Side-chain changes in a nanobody directed at a CopZ zinc binding domain

Target, a bacterial CopZ zinc binding domain-containing protein: MAENCECPPEGGTTTREPATAGSSLACPACAQSGKTIDTLTLKAMLVHSLTELREVDYRFCRTSECSVVYYSADGEQQFLERDLRETVHNKHPDDDGVFVCYCFRHTPQSIKRELAETGLSTVVASITAGIQAGQCACDIRNPQGDCCLGNVHAVVERAVVVDSASLRSTAS

Starting nanobody (numbered sequentially, as is the target): QVQLVESGGGLVQAEGSLRLSCLVSGDTIEYYGMGWYRQAPGKQREFVARIYKDDRTEYADSVRGRFTISKDNSKKTLYLQMGSLQPEDTAVYYCRLVSVRTYWGQGTQVTVSS

Here is the predicted structure of the unmutated complex.
Amino acid sequence: MAENCECPPEGGTTTREPATAGSSLACPACAQSGKTIDTLTLKAMLVHSLTELREVDYRFCRTSECSVVYYSADGEQQFLERDLRETVHNKHPDDDGVFVCYCFRHTPQSIKRELAETGLSTVVASITAGIQAGQCACDIRNPQGDCCLGNVHAVVERAVVVDSASLRSTAS
Amino acid sequence: QVQLVESGGGLVQAEGSLRLSCLVSGDTIEYYGMGWYRQAPGKQREFVARIYKDDRTEYADSVRGRFTISKDNSKKTLYLQMGSLQPEDTAVYYCRLVSVRTYWGQGTQVTVSS
Repeated sequence: MAENCECPPEGGTTTREPATAGSSLACPACAQSGKTIDTLTLKAMLVHSLTELREVDYRFCRTSECSVVYYSADGEQQFLERDLRETVHNKHPDDDGVFVCYCFRHTPQSIKRELAETGLSTVVASITAGIQAGQCACDIRNPQGDCCLGNVHAVVERAVVVDSASLRSTAS
Repeated sequence: QVQLVESGGGLVQAEGSLRLSCLVSGDTIEYYGMGWYRQAPGKQREFVARIYKDDRTEYADSVRGRFTISKDNSKKTLYLQMGSLQPEDTAVYYCRLVSVRTYWGQGTQVTVSS
């Protein structure tokens, strides 16, 4: 990935702006504050003609239970998951078959399989190496438009905790 | 092709009731927020009521307690039950659906006589 890939290692996109900073731009379906998203990401994700896009800011709806993925700041457009080329990890946190890393095509299932088969998870190191080699394109491959490492870390941490709990339970 | 067709408007006496319908064709309505707007002669179009995908509702202050918005996903129809109608409610009423673009119906005239 070029040095423009914003994939911070500190647990993904930590927002410095609380929900109140964008409250006037709340998701029209769930009323929660969404995250600003680059129009380039929408251009990469939408299955519709790009002539449908407006000259306004867009936001990503972060609410897992909400059907809306993207919405326009002017209230004139909403896009659902069916309007995208990808299934959105954020909308399916318990579906191990949905990509958690789109650039390098990792799923929770593949992460859990490696851990079960080898006792180790190499996915964070592998993604980091790909980023350092300039191979990442999160802005056009991830529906969230940002680095996948935060979501990947969360998946690995849950899988390691579950695996450790299973070993202790079996031993007793 | 998404189309919205309003019906149920007409002439009604003050304190009367009307029910507006908005039939949507070309898509489902269960995933989208929808709303009613109105425009009186010589005035700007104004918000009346909105219903979200999860059935939460919002109303303009001028109609709260008198109007009820609802929908029937299987019939692809949005409703506006209007009660305690006043001459100030006289307007063309429009249905709105927001999806990949905003869709409006043709409007239905409501006239409230005193």

All structures and binding effects described here are model predictions, not experimental measurements.

1. Given D27W, the candidate is expected to fall short of the reference, here the starting nanobody, in binding the target. Asp27 in CDR1 forms a salt bridge with target Arg82, whereas the tryptophan candidate cannot be placed on the target with confidence. Exchanging a small carboxylate for a bulky neutral ring probably sacrifices a useful charge pair. Asp27 stays.

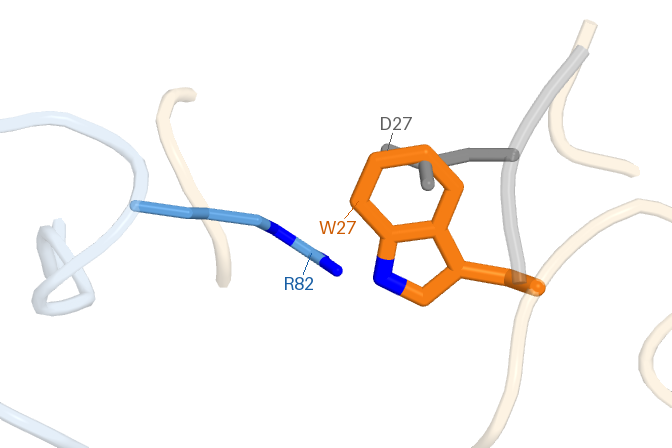
D27W near target Arg82, with the old side chain in gray, the new one in orange and target residues in blue. These views use one predicted model apiece and draw its polar contacts as dashes; the discussion ignores those that don't recur across predictions.

2. Calculations indicate that G33E strongly disfavors complex formation. Gly33 in CDR1 only grazes target Gln78, and no reliable binding mode emerges with glutamate. The site may lack room for a long, charged side chain, or the nanobody may need glycine's backbone freedom. The change is discarded.

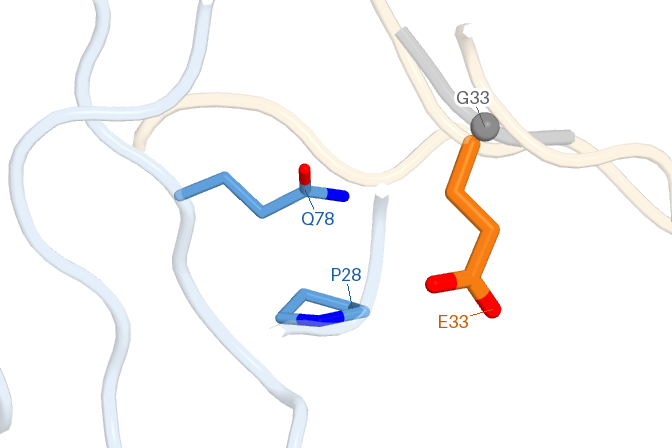
G33E laid onto the reference pose, beside target Pro28 and Gln78.

3. As a variant of the reference, Y32R is predicted to be about as effective a binder. Tyr32 in CDR1 rests against target Leu80 and hydrogen-bonds to target Arg82. Arginine keeps the Leu80 contact, packs on target Gln78 and bonds to its backbone, but sets a positive charge near Arg82. Elsewhere, binder Tyr31, Gly33 and Lys53 gain backbone hydrogen bonds, while binder Arg56 leaves target Cys30. Gains and losses appear to cancel, and Tyr32 remains.

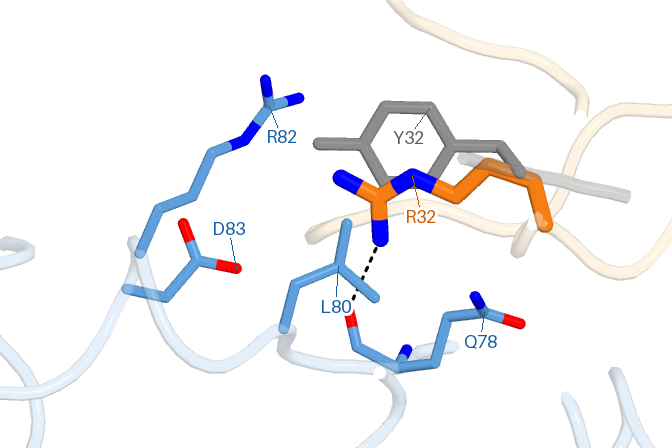
Y32R with target Gln78, Leu80, Arg82 and Asp83.

4. If R101L is made, predicted binding is poorer. Arg101 in CDR3 makes a salt bridge with Glu52 on a target helix. Leucine offers that carboxylate neither charge nor hydrogen bonds, which plausibly accounts for the decline, although the candidate's placement is too uncertain to assign new contacts. The reference is unchanged.

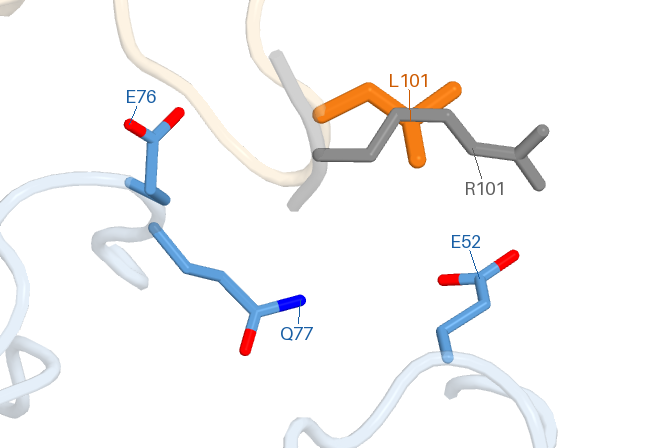
R101L with target Glu52, Glu76 and Gln77.

5. Introduced into the binder, R96S lowers the computed affinity. Arg96 in CDR3 grips a target loop through a salt bridge with Glu76 and a hydrogen bond to the Gly75 backbone. Serine is uncharged and probably too short to reach either partner, and the modelled complex is unreliable. Arg96 is kept.

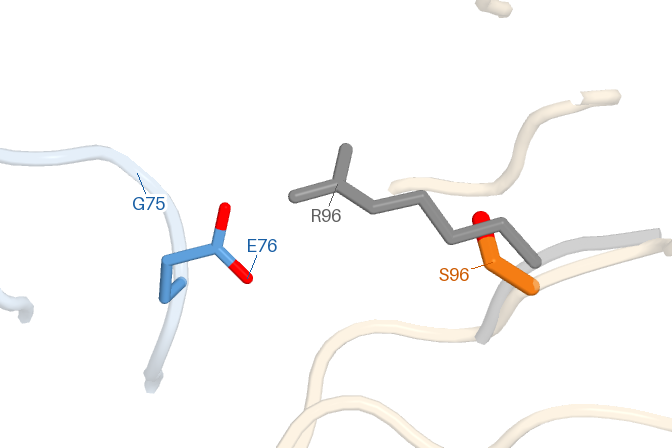
R96S with target Gly75 and Glu76.

6. Given Y31L, the candidate is expected to roughly equal the reference in binding. Tyr31 in CDR1 packs against target Leu80, and leucine does the same, suggesting that this hydrophobic contact does not require an aromatic ring. Binder Tyr52 and Arg56 lose contact with target Ala29 and Cys30, respectively, at no evident cost. The change is not adopted.

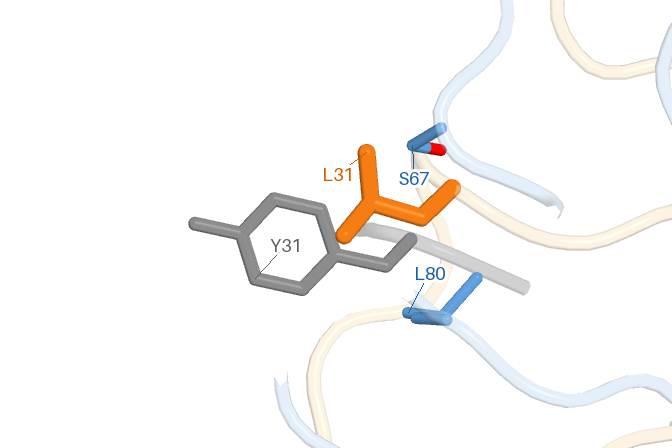
Y31L with target Ser67 and Leu80.

7. Calculations indicate that R96H disfavors complex formation. The CDR3 arginine that engages target Gly75 and Glu76 is again replaced, and again no dependable complex results. Histidine is larger than serine but still shorter than arginine and mostly neutral at physiological pH. Together, the two candidates suggest a need for both reach and positive charge, and Arg96 stays.

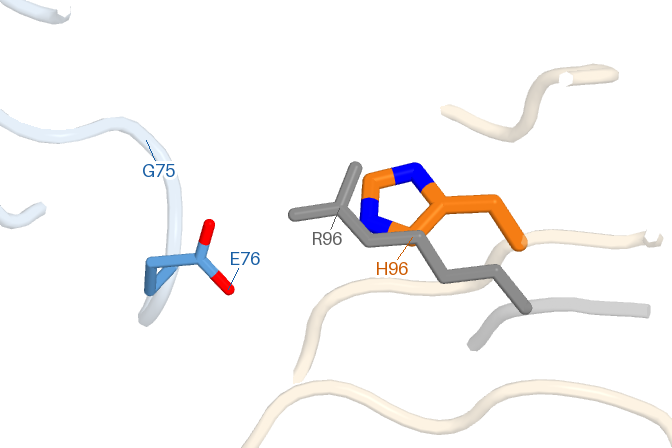
R96H with target Gly75 and Glu76.

8. As a variant of the reference, K53Y is predicted to be a much stronger binder. Lys53 in CDR2 packs only on target Ser67. Tyrosine instead lies against target Ala29, Cys30, Glu65 and Cys66, and its backbone hydrogen-bonds to that of Ala29. Binder Tyr52 also picks up target Cys30 as binder Arg56 releases it. A broad, rigid ring seems to cover these two cysteine-bearing loops better than a flexible, charged chain. This candidate becomes the reference.

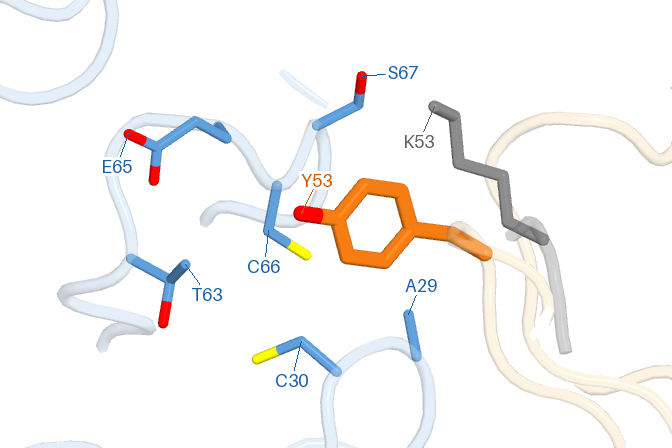
K53Y with target Ala29, Cys30, Thr63, Glu65, Cys66 and Ser67.

9. If D27Q+Y53L is made, binding is predicted to be far poorer. In CDR1, neutral Gln27 forfeits the salt bridge to target Arg82 and finds no lasting partner. In CDR2, Leu53 keeps the backbone bond and packs on target Ala29 and Cys66, but no longer on Cys30 or Glu65. Binder Tyr52 also loses target Cys30, and binder Val98 loses target Gln78, to which binder Tyr31 gains a backbone bond. Both the missing charge and the smaller packing surface may contribute, in unknown shares. Neither change is retained.

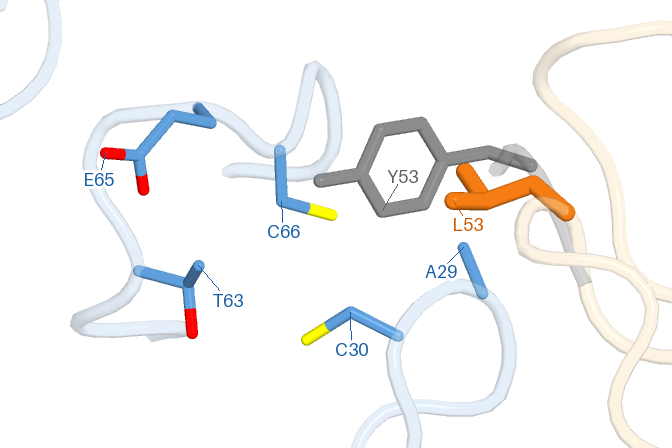
Y53L with target Ala29, Cys30, Thr63, Glu65 and Cys66.

10. Introduced into the binder, Y52M reduces the modelled affinity. In the reference, Tyr52 of CDR2 spans target Pro28, Ala29, Cys30 and Ala31. Methionine holds the last three but misses Pro28. Aromatic rings stack well on proline, so losing that contact is a reasonable explanation. Tyr52 is preserved.

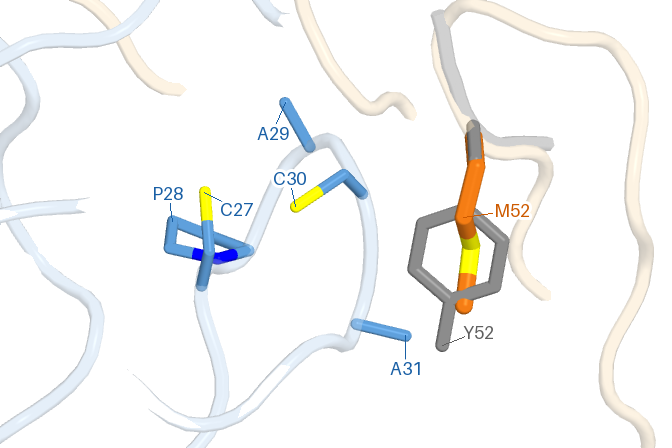
Y52M along the target loop from Cys27 to Ala31.

11. Given Y32F+V100I, the candidate is expected to surpass the reference in binding. Phe32 in CDR1 packs on target Gln78 and Leu80 as tyrosine does, but lacks the hydroxyl that bonds to target Arg82. Ile100 in CDR3, like valine, packs on target His48 and Phe79 and makes backbone hydrogen bonds with target Gln77 and Gln78. No new contact explains the gain. Isoleucine's extra carbon may fill its site more snugly, but neither change is tested alone. Both enter the reference.

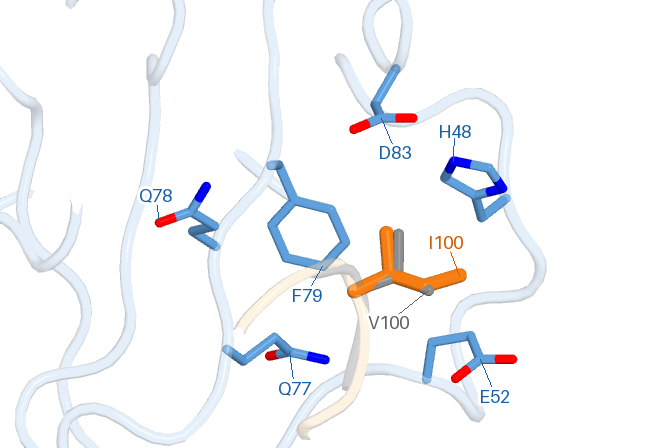
V100I with target His48, Glu52, Gln77, Gln78, Phe79 and Asp83.

12. Calculations indicate that S99Y favors complex formation. Ser99 in CDR3 contributes only a backbone hydrogen bond with the target strand at Gln78. Tyrosine preserves this, packs on target Leu80 and Asp83, and hydrogen-bonds to target Arg82 and Asp83. Binder Ile100 gains contact with target Glu52, while binder Phe32 loses target Gln78. A ring with a polar tip appears well matched to a leucine bordered by charged residues. The change is carried forward.

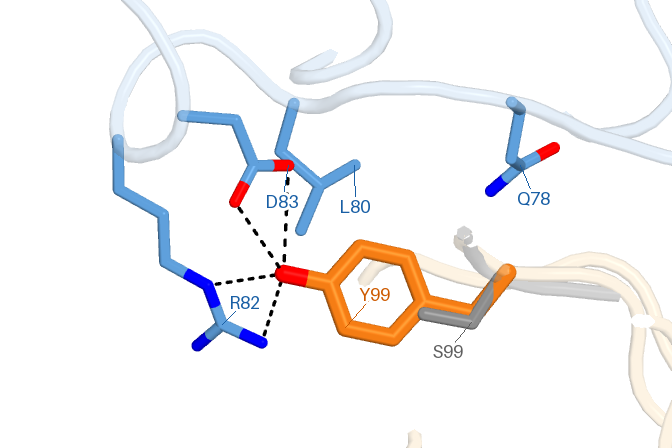
S99Y with target Gln78, Leu80, Arg82 and Asp83.

13. As a variant of the reference, Y31H+D55G is predicted to bind about equally well. Tyr31 in CDR1 now packs on target Ser67 and Leu80; histidine keeps both contacts and adds a hydrogen bond to Ser67. Binder Val98 gains packing on target Gln78. Position 55 in CDR2 makes no persistent contact as either aspartate or glycine. The pair brings no net benefit and is set aside.

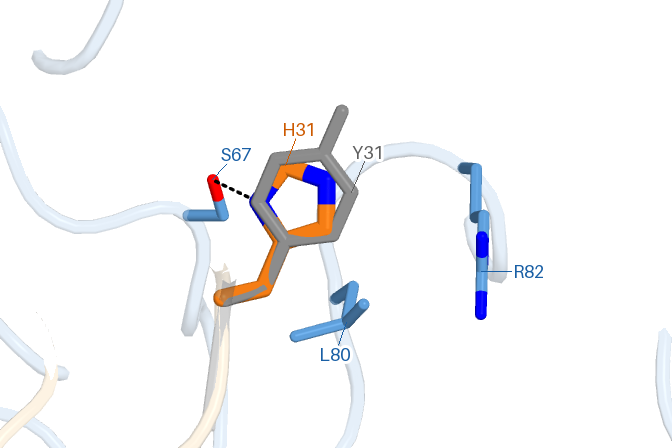
Y31H with target Ser67, Leu80 and Arg82.

14. If I100K+R101K is made in CDR3, predicted binding is much poorer. Lys100 keeps the isoleucine's contacts and forms a salt bridge with target Glu52. Lys101 loses the arginine's bridge to that residue and merely brushes target Glu76 and Gln77, while binder Val98 gains packing on target Gln78. Moving the bridge evidently does not suffice. A charge beside target His48 and Phe79 may be costly, and lysine may replace arginine poorly, but the effects cannot be separated. Both changes are dropped.

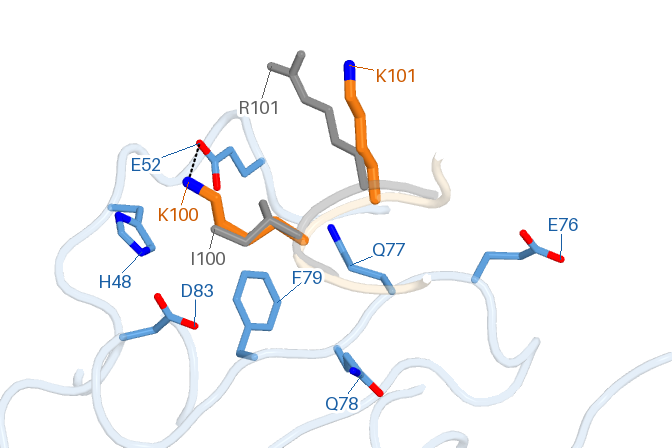
I100K+R101K with target His48, Glu52, Glu76, Gln77, Gln78, Phe79 and Asp83.

15. Introduced into the binder, Y31R compromises the predicted affinity. Arginine at this CDR1 site packs on and hydrogen-bonds to target Ser67, and binder Val98 gains packing on target Gln78, but the tyrosine's contact with target Leu80 disappears. Both tolerated replacements, leucine and histidine, keep that contact, so its loss is a likely cause. Tyr31 stays.

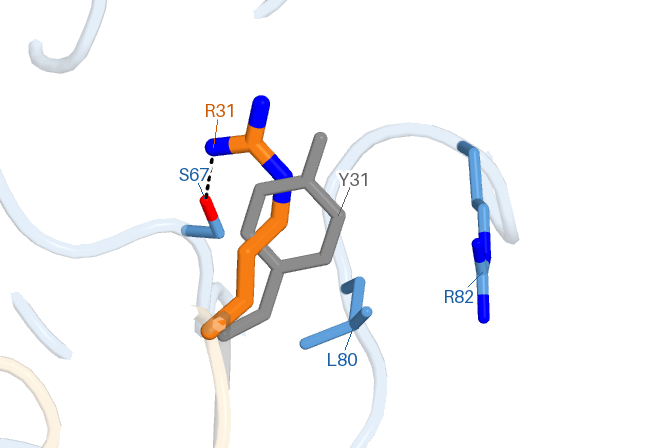
Y31R with target Ser67, Leu80 and Arg82.

The best design is candidate 12, which carries Y32F+K53Y+S99Y+V100I. Its interface is modelled with confidence, and it is predicted to bind far better than the starting nanobody.

Final sequence: QVQLVESGGGLVQAEGSLRLSCLVSGDTIEYFGMGWYRQAPGKQREFVARIYYDDRTEYADSVRGRFTISKDNSKKTLYLQMGSLQPEDTAVYYCRLVYIRTYWGQGTQVTVSS

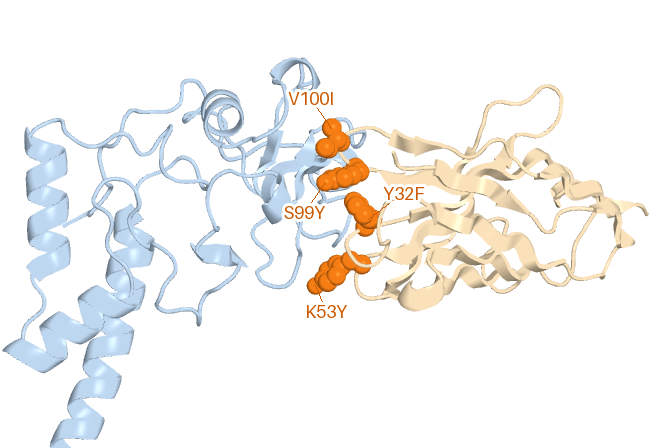
The final complex, with the target in pale blue, the binder in pale orange and side chains that differ from the start as orange spheres.

For this target, the predictions favor a CDR3 that runs along target Glu76 to Gln78, held by backbone hydrogen bonds from binder residues 98, 99, 100 and 102. They also favor three charge pairs: binder Asp27 with target Arg82, binder Arg96 with target Glu76, and binder Arg101 with target Glu52. Tyrosines suit binder positions 52 and 53, covering the target loops around Cys30 and Cys66, and position 99, reaching target Leu80, Arg82 and Asp83. Binder position 31 appears to need a side chain that packs on target Leu80. Phe32 against that leucine and Ile100 against target His48 and Phe79 are favored as a pair. The predictions argue against neutralizing the charged anchors, replacing the CDR2 rings with aliphatic chains, or introducing glutamate at 33, arginine at 31 or paired lysines at 100 and 101.